Target, a globin from Sandarakinorhabdus sp.: MTHRDALEASLELAIARNGDPQPAIYARLFALHPAMEAEFWRDTSGRIRGEMLARSFEMLPDLAAPHAPDGGQEIQGWGGAFLSTEAVTHEAYGIPRRVFADFLPIVAAVIRDSCGAGFTPAMAAAWNTVLARGLAVLAGLPMR

Starting antibody Fv: VH: QVQLQQSGAELVRPGTSVKISCKASGYTSTNPVIGWVKQRPGHGLEWIGDIVIGTGDTNYNEKFKGKATLTADTSSSTAYMQLSSLTSEDSAVYFCATTKGLKEYWGQGTTLTVSS VL: DIQMTQSSSSFSVSLGDRTTITCKASEDIEGYLAWFQQKPGNAPRLLISGASNLQTGVPSRFSGSGSGKDYTLSITSLQTEDVATYYCQQKKSFPRTFGGGTKLEIK

Here is the predicted structure of the unmutated complex.
Amino acid sequence: MTHRDALEASLELAIARNGDPQPAIYARLFALHPAMEAEFWRDTSGRIRGEMLARSFEMLPDLAAPHAPDGGQEIQGWGGAFLSTEAVTHEAYGIPRRVFADFLPIVAAVIRDSCGAGFTPAMAAAWNTVLARGLAVLAGLPMR
Amino acid sequence: QVQLQQSGAELVRPGTSVKISCKASGYTSTNPVIGWVKQRPGHGLEWIGDIVIGTGDTNYNEKFKGKATLTADTSSSTAYMQLSSLTSEDSAVYFCATTKGLKEYWGQGTTLTVSS
Amino acid sequence: DIQMTQSSSSFSVSLGDRTTITCKASEDIEGYLAWFQQKPGNAPRLLISGASNLQTGVPSRFSGSGSGKDYTLSITSLQTEDVATYYCQQKKSFPRTFGGGTKLEIK
């Protein structure tokens, strides 16, 4: 089972068990960053939060997948490019990079909690890879 | 598109067992989680349990342990529910359901009639 | 088990009117609530996930709201095709449980 497959399986199991994770994810994010709830509404419409999460679920399996060609430098895939673009865009609207860095672990925690006993070591490894790659993408962005 | 096709209606005698199938199609890179729901005529809906087709992992409503046994055949993407020691209380429509992303897909239902 | 209570078993409603269906959980379900529509002879159809997220293809006259233990499905400008039974389902805790259903009828 690839990291992509394990990550997709965790998302599907979580949704099968708890359905839509959006309320839980954003409740935790805003508990950690209370001031950011107002910034999210001003920066985007209420509809954007739902669409952003849906796009994240498309991004995460790609970010988990290997993109390195034959012994060459790893090529950043669509997921990494999407994460880079979203982080820069939101930072320009005043949402700190640290809020973005917390988003991914929160999503991982909500998905793990929803999977319960069905959260396998392969899923954990896939999420650890996604979190590490996500942090690396964010750390590689230019400082302003 | 994900589709769930259930086996046909069953007419069986009390004390016997029955096996209802639910074939998933349109699922390509993931293992479907198939849930099972009971609906008696004029009654509400009861969740029975679920199964992951690829791994066979199950989760049961305690009320249905000993009554329902969930199994799966990964090669055919088919989930099965066996109902044992049938009584008239088991007469119902049984649905299978699954999710892909945030969408839900339901089988057409299998009517079980337990009659002497 | 989390008990889900729909306070009305049926309504008679005029075409074009607004109606609301309520659902109360026995404990906080944190927005893990789904609304289903079911017509006779058919499987349930998911309308709303996460208490308020409208599914693709569901008319915008449907909306959901609520938090904690108390949730509401609203239908504005009722149409003839909305005649059905509506169920809430909590997805917070195992086992998943449904409300008893609310049947909408046209006056």

The site is largely helical, centered on target E12 to A24, with a short loop at G19 and D20. Initially, VH meets target E12, I15 and A16, VL meets R17, N18 and A24, and both touch D20. Antibody numbering runs sequentially along each chain. All structures and binding effects here are computed, and none has been tested experimentally.

## Trial 1: VH 101, VL 32

What do VH G101Y in CDR-H3 and VL Y32K in CDR-L1 do to the starting design?

Prediction: Binding is greatly reduced. VH Y101 trades glycine's backbone hydrogen bond to target E12 for a bond to E8 and packing on F57, E58 and P61. VL K32 hydrogen-bonds to target N18 but gives up tyrosine's packing on N18 and A24. VL K91 and K92 also lose their backbone bonds to N18, which may outweigh the gains.

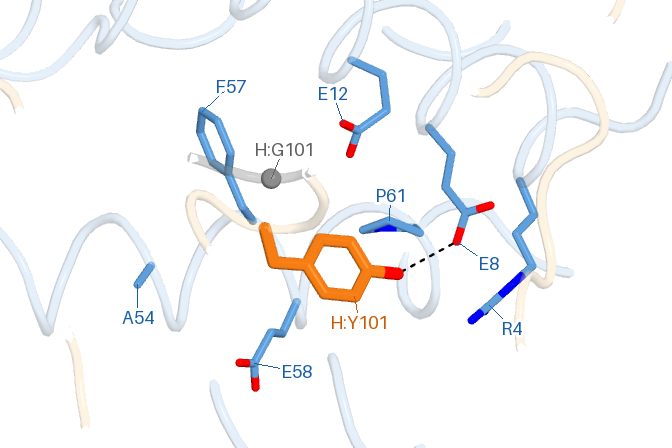
VH G101Y near target E8, E12, F57 and E58, with the old side chain gray, the new one orange and target residues blue. Here and below, any dashes link polar atoms that lie close in one sampled model; only those that persist from model to model count as bonds in the text.

## Trial 2: VH 100 and 101, VL 50

How does VH K100H/G101Y fare with VL G50W in CDR-L2?

Prediction: Affinity decreases sharply, and no reliable pose emerges. Originally, VH K100 only grazes target E12, and VL G50 grazes D20 and P23. Two large rings replacing glycines might crowd the interface, but there are no dependable new contacts to check.

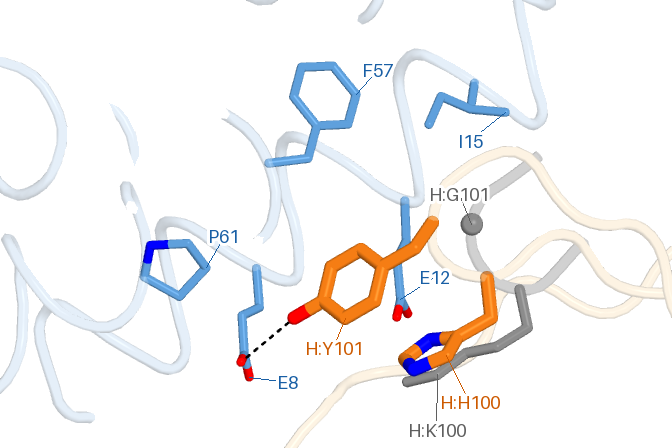
VH K100H/G101Y near target E8, E12, I15 and F57.

## Trial 3: VH 102, VL 50

What follows from VH L102V with VL G50F?

Prediction: Binding is much reduced, with the antibody's placement uncertain. VH L102 in CDR-H3 packs on target I15 and D20. The shorter valine may not reach them, or phenylalanine may fit poorly beside D20.

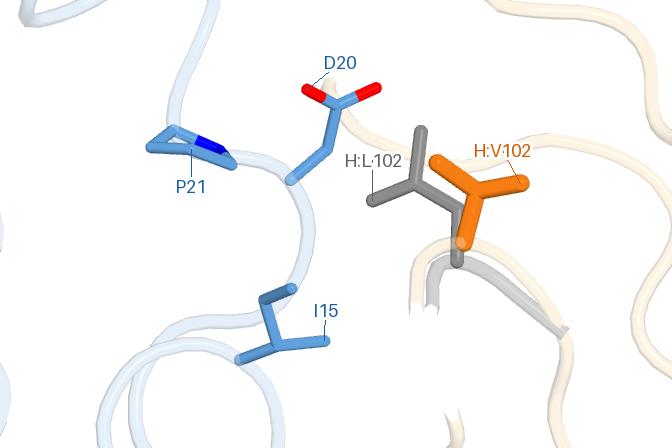
VH L102V, laid onto the earlier pose, near target I15, D20 and P21.

## Trial 4: VL 50 and 96

What is the effect of VL G50N/R96W?

Prediction: Affinity decreases steeply. In CDR-L3, W96 bonds to the backbone of target A16, where arginine bonded to that of R17, and packs on R17 and N18. VH D50 and D57 gain salt bridges to target R17. VL N50 hydrogen-bonds to target D20, but VL S49 and N53 stop doing so, suggesting that the new bond displaces a better arrangement.

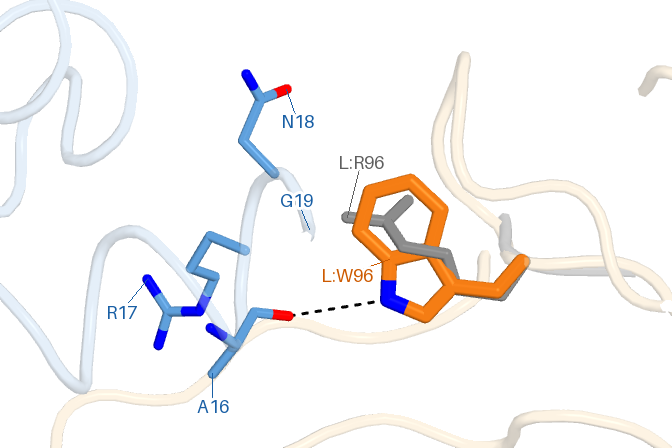
VL R96W near target A16, R17 and N18, with the old binder laid onto the new pose.

## Trial 5: VH 100, VL 50

What happens with VH K100A and VL G50S?

Prediction: There is a large decrease in affinity, and the complex cannot be modelled with confidence. Both original residues make only marginal contact, so the contacts do not explain this. Lysine's charge near target E12, or glycine's backbone freedom, could matter.

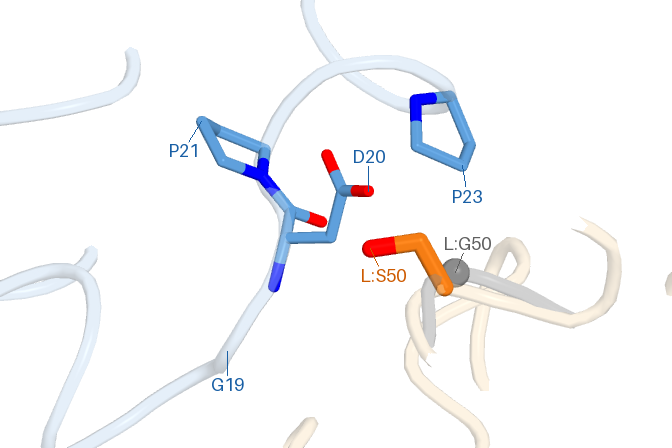
VL G50S, laid onto the earlier pose, near target D20 and P23.

## Trial 6: VH 100, VL 49 and 91

How does the design respond to VH K100R with VL S49R/K91E?

Prediction: Binding is strongly reduced. VH R100 stays peripheral, like the lysine. In the framework, VL R49 packs on target D20 but lacks serine's hydrogen bond. VL E91 keeps its backbone bond to target N18 while its packing shifts to G19, possibly placing negative charge too near D20. Target R17 gains salt bridges to VH D50 and D57 but loses VL R96.

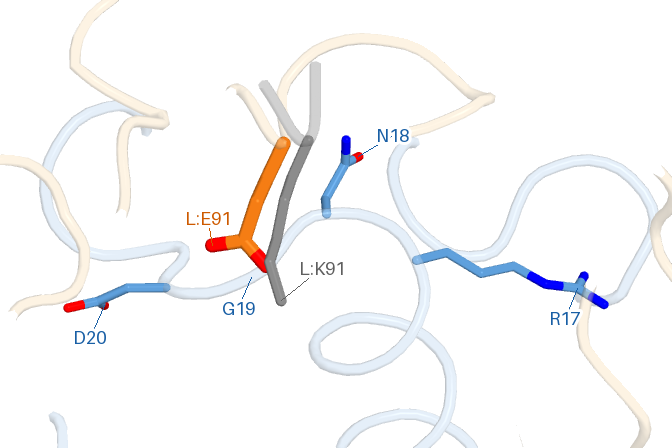
VL K91E near target N18, G19 and D20.

## Trial 7: VH 29, VL 32 and 50

What comes of VH S29I in CDR-H1 with VL Y32S/G50L?

Prediction: Affinity decreases greatly, and no trustworthy pose is found. The mutations put a hydrophobic side chain near acidic target D5 and E8, remove the ring resting on N18 and A24, and add bulk beside D20. Any of these could contribute.

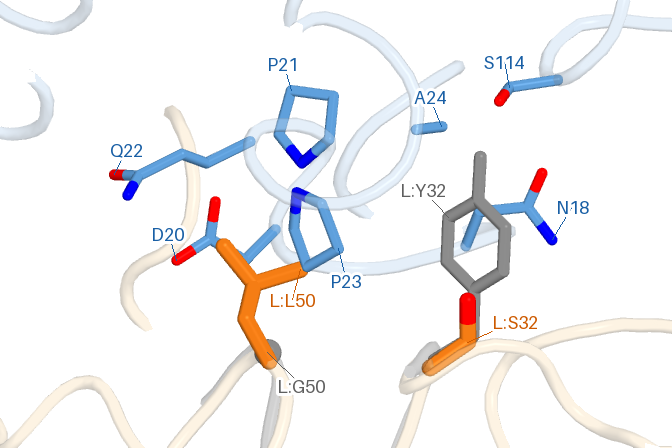
VL Y32S/G50L, laid onto the earlier pose, near target N18, D20, P23 and A24.

## Trial 8: VL 32 and 96

Where does VL Y32L/R96L leave binding?

Prediction: Binding is essentially unchanged. L32 only brushes target N18 and D20, losing tyrosine's packing, while L96 loses arginine's backbone bond and packing at R17. VL K91 gains packing on target G19. Neither original side chain seems indispensable, although removing a positive charge near target R17 might offset the losses.

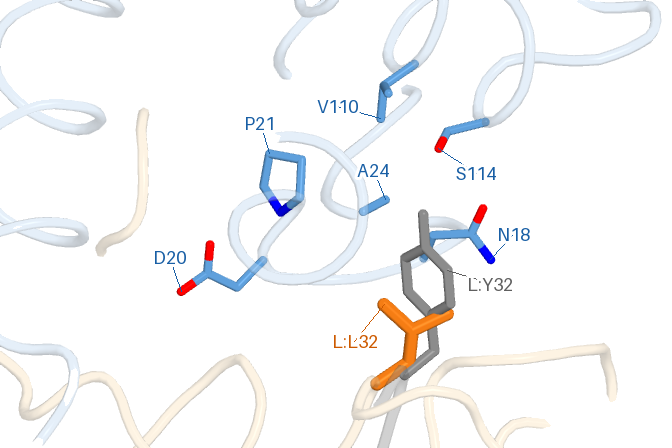
VL Y32L near target N18, D20 and A24.

## Trial 9: VH 33, VL 92

What do VH V33D in CDR-H1 and VL K92P in CDR-L3 change?

Prediction: Affinity decreases. VH D33 still packs on target A16, but sets a charge against a nonpolar surface. Proline, which has no backbone NH, packs on target N18 without the backbone bond of VL K92. VL K91 and R96 lose their bonds to target N18 and R17, and VH T99 leaves I15. This thinner network plausibly explains the loss.

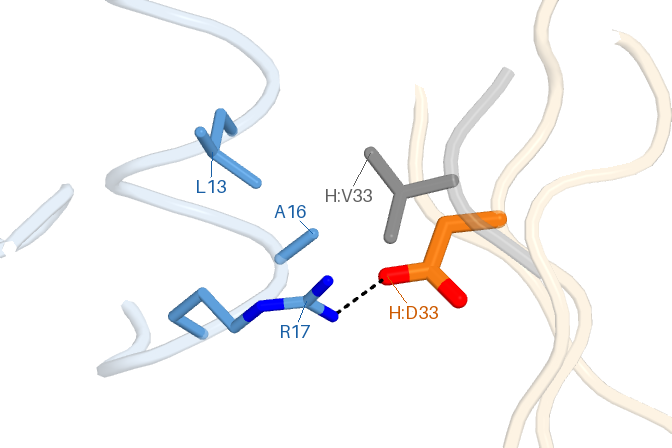
VH V33D near target L13, A16 and R17.

## Trial 10: VH 99 and 101, VL 96

How does VH T99S/G101R perform with VL R96Q?

Prediction: Binding is improved, and this becomes the running best. VH R101 exchanges glycine's bond to target E12 for salt bridges with E8 and E58, a bond to the F57 backbone, and packing on F57 and E58. Unlike tyrosine, it complements the acids' charge. VL Q96 bonds to the backbones of target A16 and R17 without arginine's like charge. VH S99 loosens contact with target I15, while VH Y27 gains packing on E12. No single mutation can be credited.

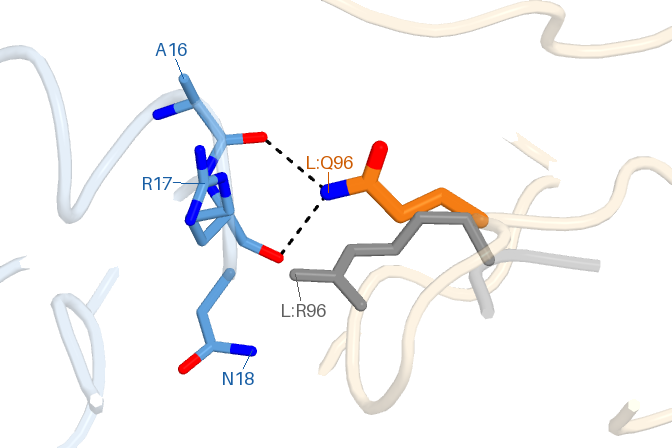
VL R96Q near target A16, R17 and N18.

## Trial 11: VL 32 and 95

What does VL Y32R/P95Q do to the new running best?

Prediction: Affinity increases, so both mutations are carried forward. R32 keeps tyrosine's packing on target N18 and adds hydrogen bonds to N18's side chain and backbone and to S114. Arginine can donate bonds in more directions than the lysine of trial 1. VL K91 gains bonds to the target I15 and A16 backbones, and VH D57 gains one to R17, while VL Q96 loses its R17 bond. Neither residue at VL 95 contacts the target steadily, though replacing proline could reshape CDR-L3.

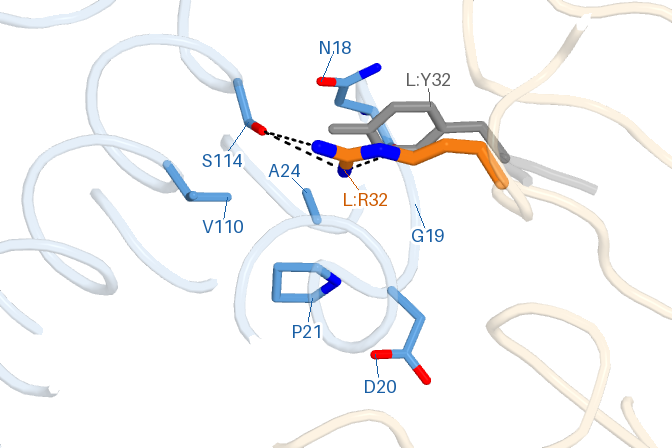
VL Y32R near target N18, D20 and S114.

## Trial 12: VL 50 and 53

What is the result of VL G50E/N53K in CDR-L2?

Prediction: Binding is reduced relative to the trial 11 design. K53 forms a salt bridge with target D20 but surrenders asparagine's hydrogen bonds to D20 and Q22. E50 packs on target D20 and P23, where its charge may repel D20. VH S29 also loses a bond to target E12, and VH D57 its backbone bond to R17.

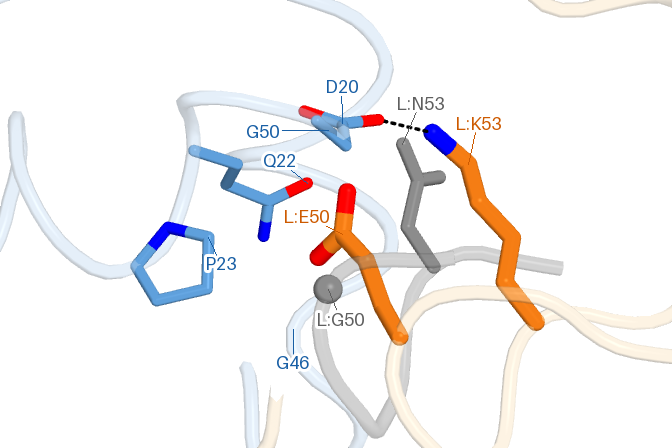
VL G50E/N53K near target D20, Q22 and P23.

## Trial 13: VL 32, 49 and 94

How does VL R32F/S49K/F94L compare with the running best?

Prediction: Affinity decreases heavily. F32 packs on target N18 and A24 but cannot make arginine's side-chain hydrogen bonds. K49, like R49 earlier, touches target D20 without serine's bond, suggesting that opposite charge is no substitute for fit. In CDR-L3, L94 retains only R17 of phenylalanine's target partners, losing N18, S114 and G116.

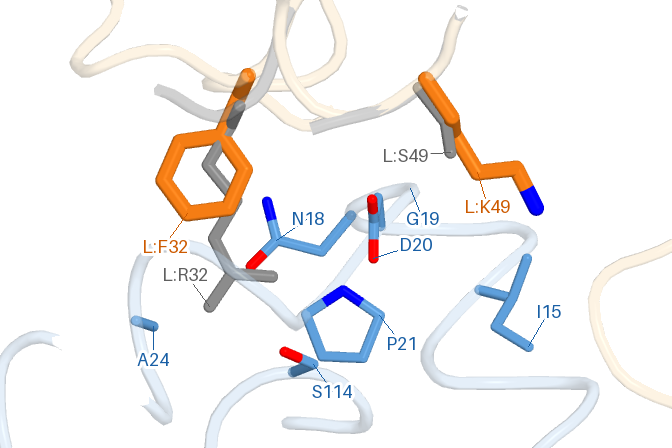
VL R32F/S49K near target N18, D20, A24 and S114.

## Trial 14: VH 101 and 102

What happens to CDR-H3's contribution with VH R101S/L102M?

Prediction: Binding is about the same, and the running best stands. S101 loses all of arginine's steady contacts, along with a possible repulsion from target R4. M102 keeps leucine's packing on target I15 and F57 and swaps D20 for A54. VH K100 gains a salt bridge with target E12. These changes may compensate, so R101 appears replaceable in this setting.

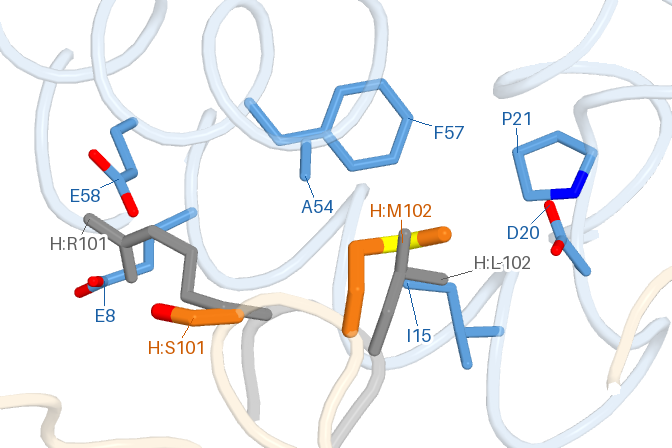
VH R101S/L102M near target E8, I15, F57 and E58.

## Trial 15: VH 57, VL 94

What about VH D57N in CDR-H2 with VL F94L?

Prediction: Affinity holds roughly steady, and neither mutation is kept. VH N57 makes a hydrogen bond to target R17 in place of aspartate's salt bridge and backbone bond. VL L94 again packs only on R17, and VL R32 trades target S114 for the D20 backbone. Tolerance of F94L here points toward R32F or S49K as the problem in trial 13.

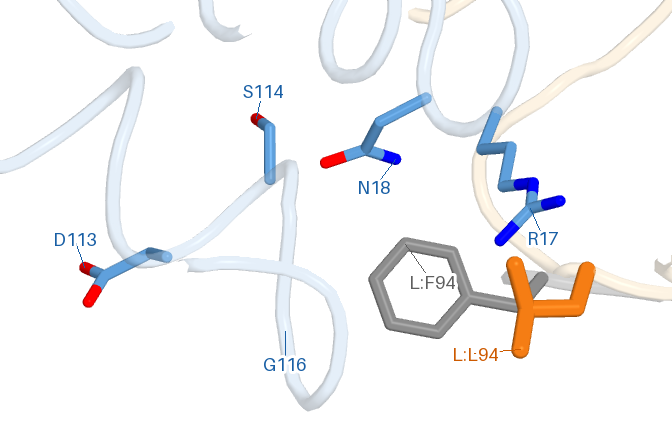
VL F94L near target R17, N18, S114 and G116.

## Trial 16: VL 31 and 52

What effect does VL G31M/S52H have?

Prediction: Binding is effectively unchanged, and the running best stays. M31 in CDR-L1 packs on target P23, which glycine only skims. H52 in CDR-L2, like serine, scarcely reaches target Q22, S45 and G46. VL R32 loses its bond to target S114. These rim positions seem to contribute little.

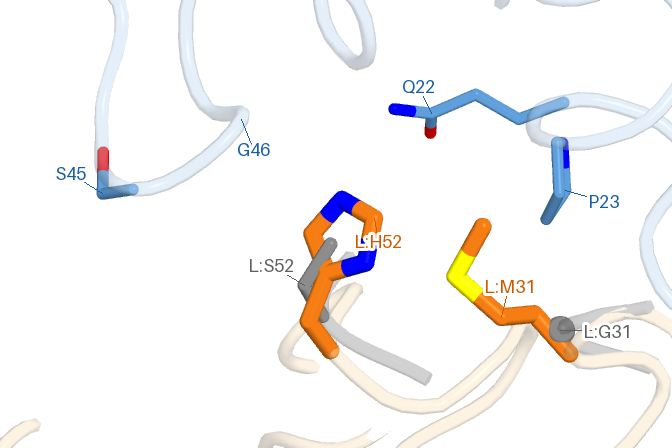
VL G31M/S52H near target Q22, P23, S45 and G46.

## What this target wants

The best design comes from trial 11 and carries VH T99S/G101R and VL Y32R/P95Q/R96Q. Its predicted binding is greatly improved over the start, and its interface is modelled with confidence.

Final sequence: VH: QVQLQQSGAELVRPGTSVKISCKASGYTSTNPVIGWVKQRPGHGLEWIGDIVIGTGDTNYNEKFKGKATLTADTSSSTAYMQLSSLTSEDSAVYFCATSKRLKEYWGQGTTLTVSS VL: DIQMTQSSSSFSVSLGDRTTITCKASEDIEGRLAWFQQKPGNAPRLLISGASNLQTGVPSRFSGSGSGKDYTLSITSLQTEDVATYYCQQKKSFQQTFGGGTKLEIK

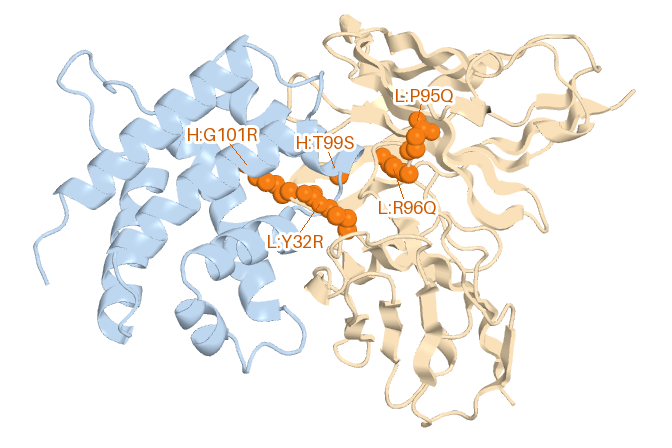
The final complex, with the target pale blue, the binder pale orange and side chains that differ from the start as orange spheres.

The predictions favor a hydrogen-bond network around target I15 to D20. Target N18 is served by arginine at VL 32 and the backbones of VL 91 and 92, and D20 by the small, neutral VL S49 and N53. VL K91 and Q96 bond to the neighboring target backbone. Target R17 suits acidic or polar partners at VH 50 and 57, with hydrophobic packing from VL 94.

On the VH side, the models favor nonpolar residues at 33 and 102 against target L13, A16, I15 and F57, and hydrogen bonds from Y27 and S29 to E12. Arginine at 101 complements target E8 and E58, though serine works alongside M102.

Keep glycine at VL 50, since every variant replacing it has reduced predicted binding. The predictions also discourage long basic side chains at VL 49, tyrosine at VH 101 and changes that break the backbone bonds to target N18. Because all these mutations come in combinations, their individual effects remain inferences.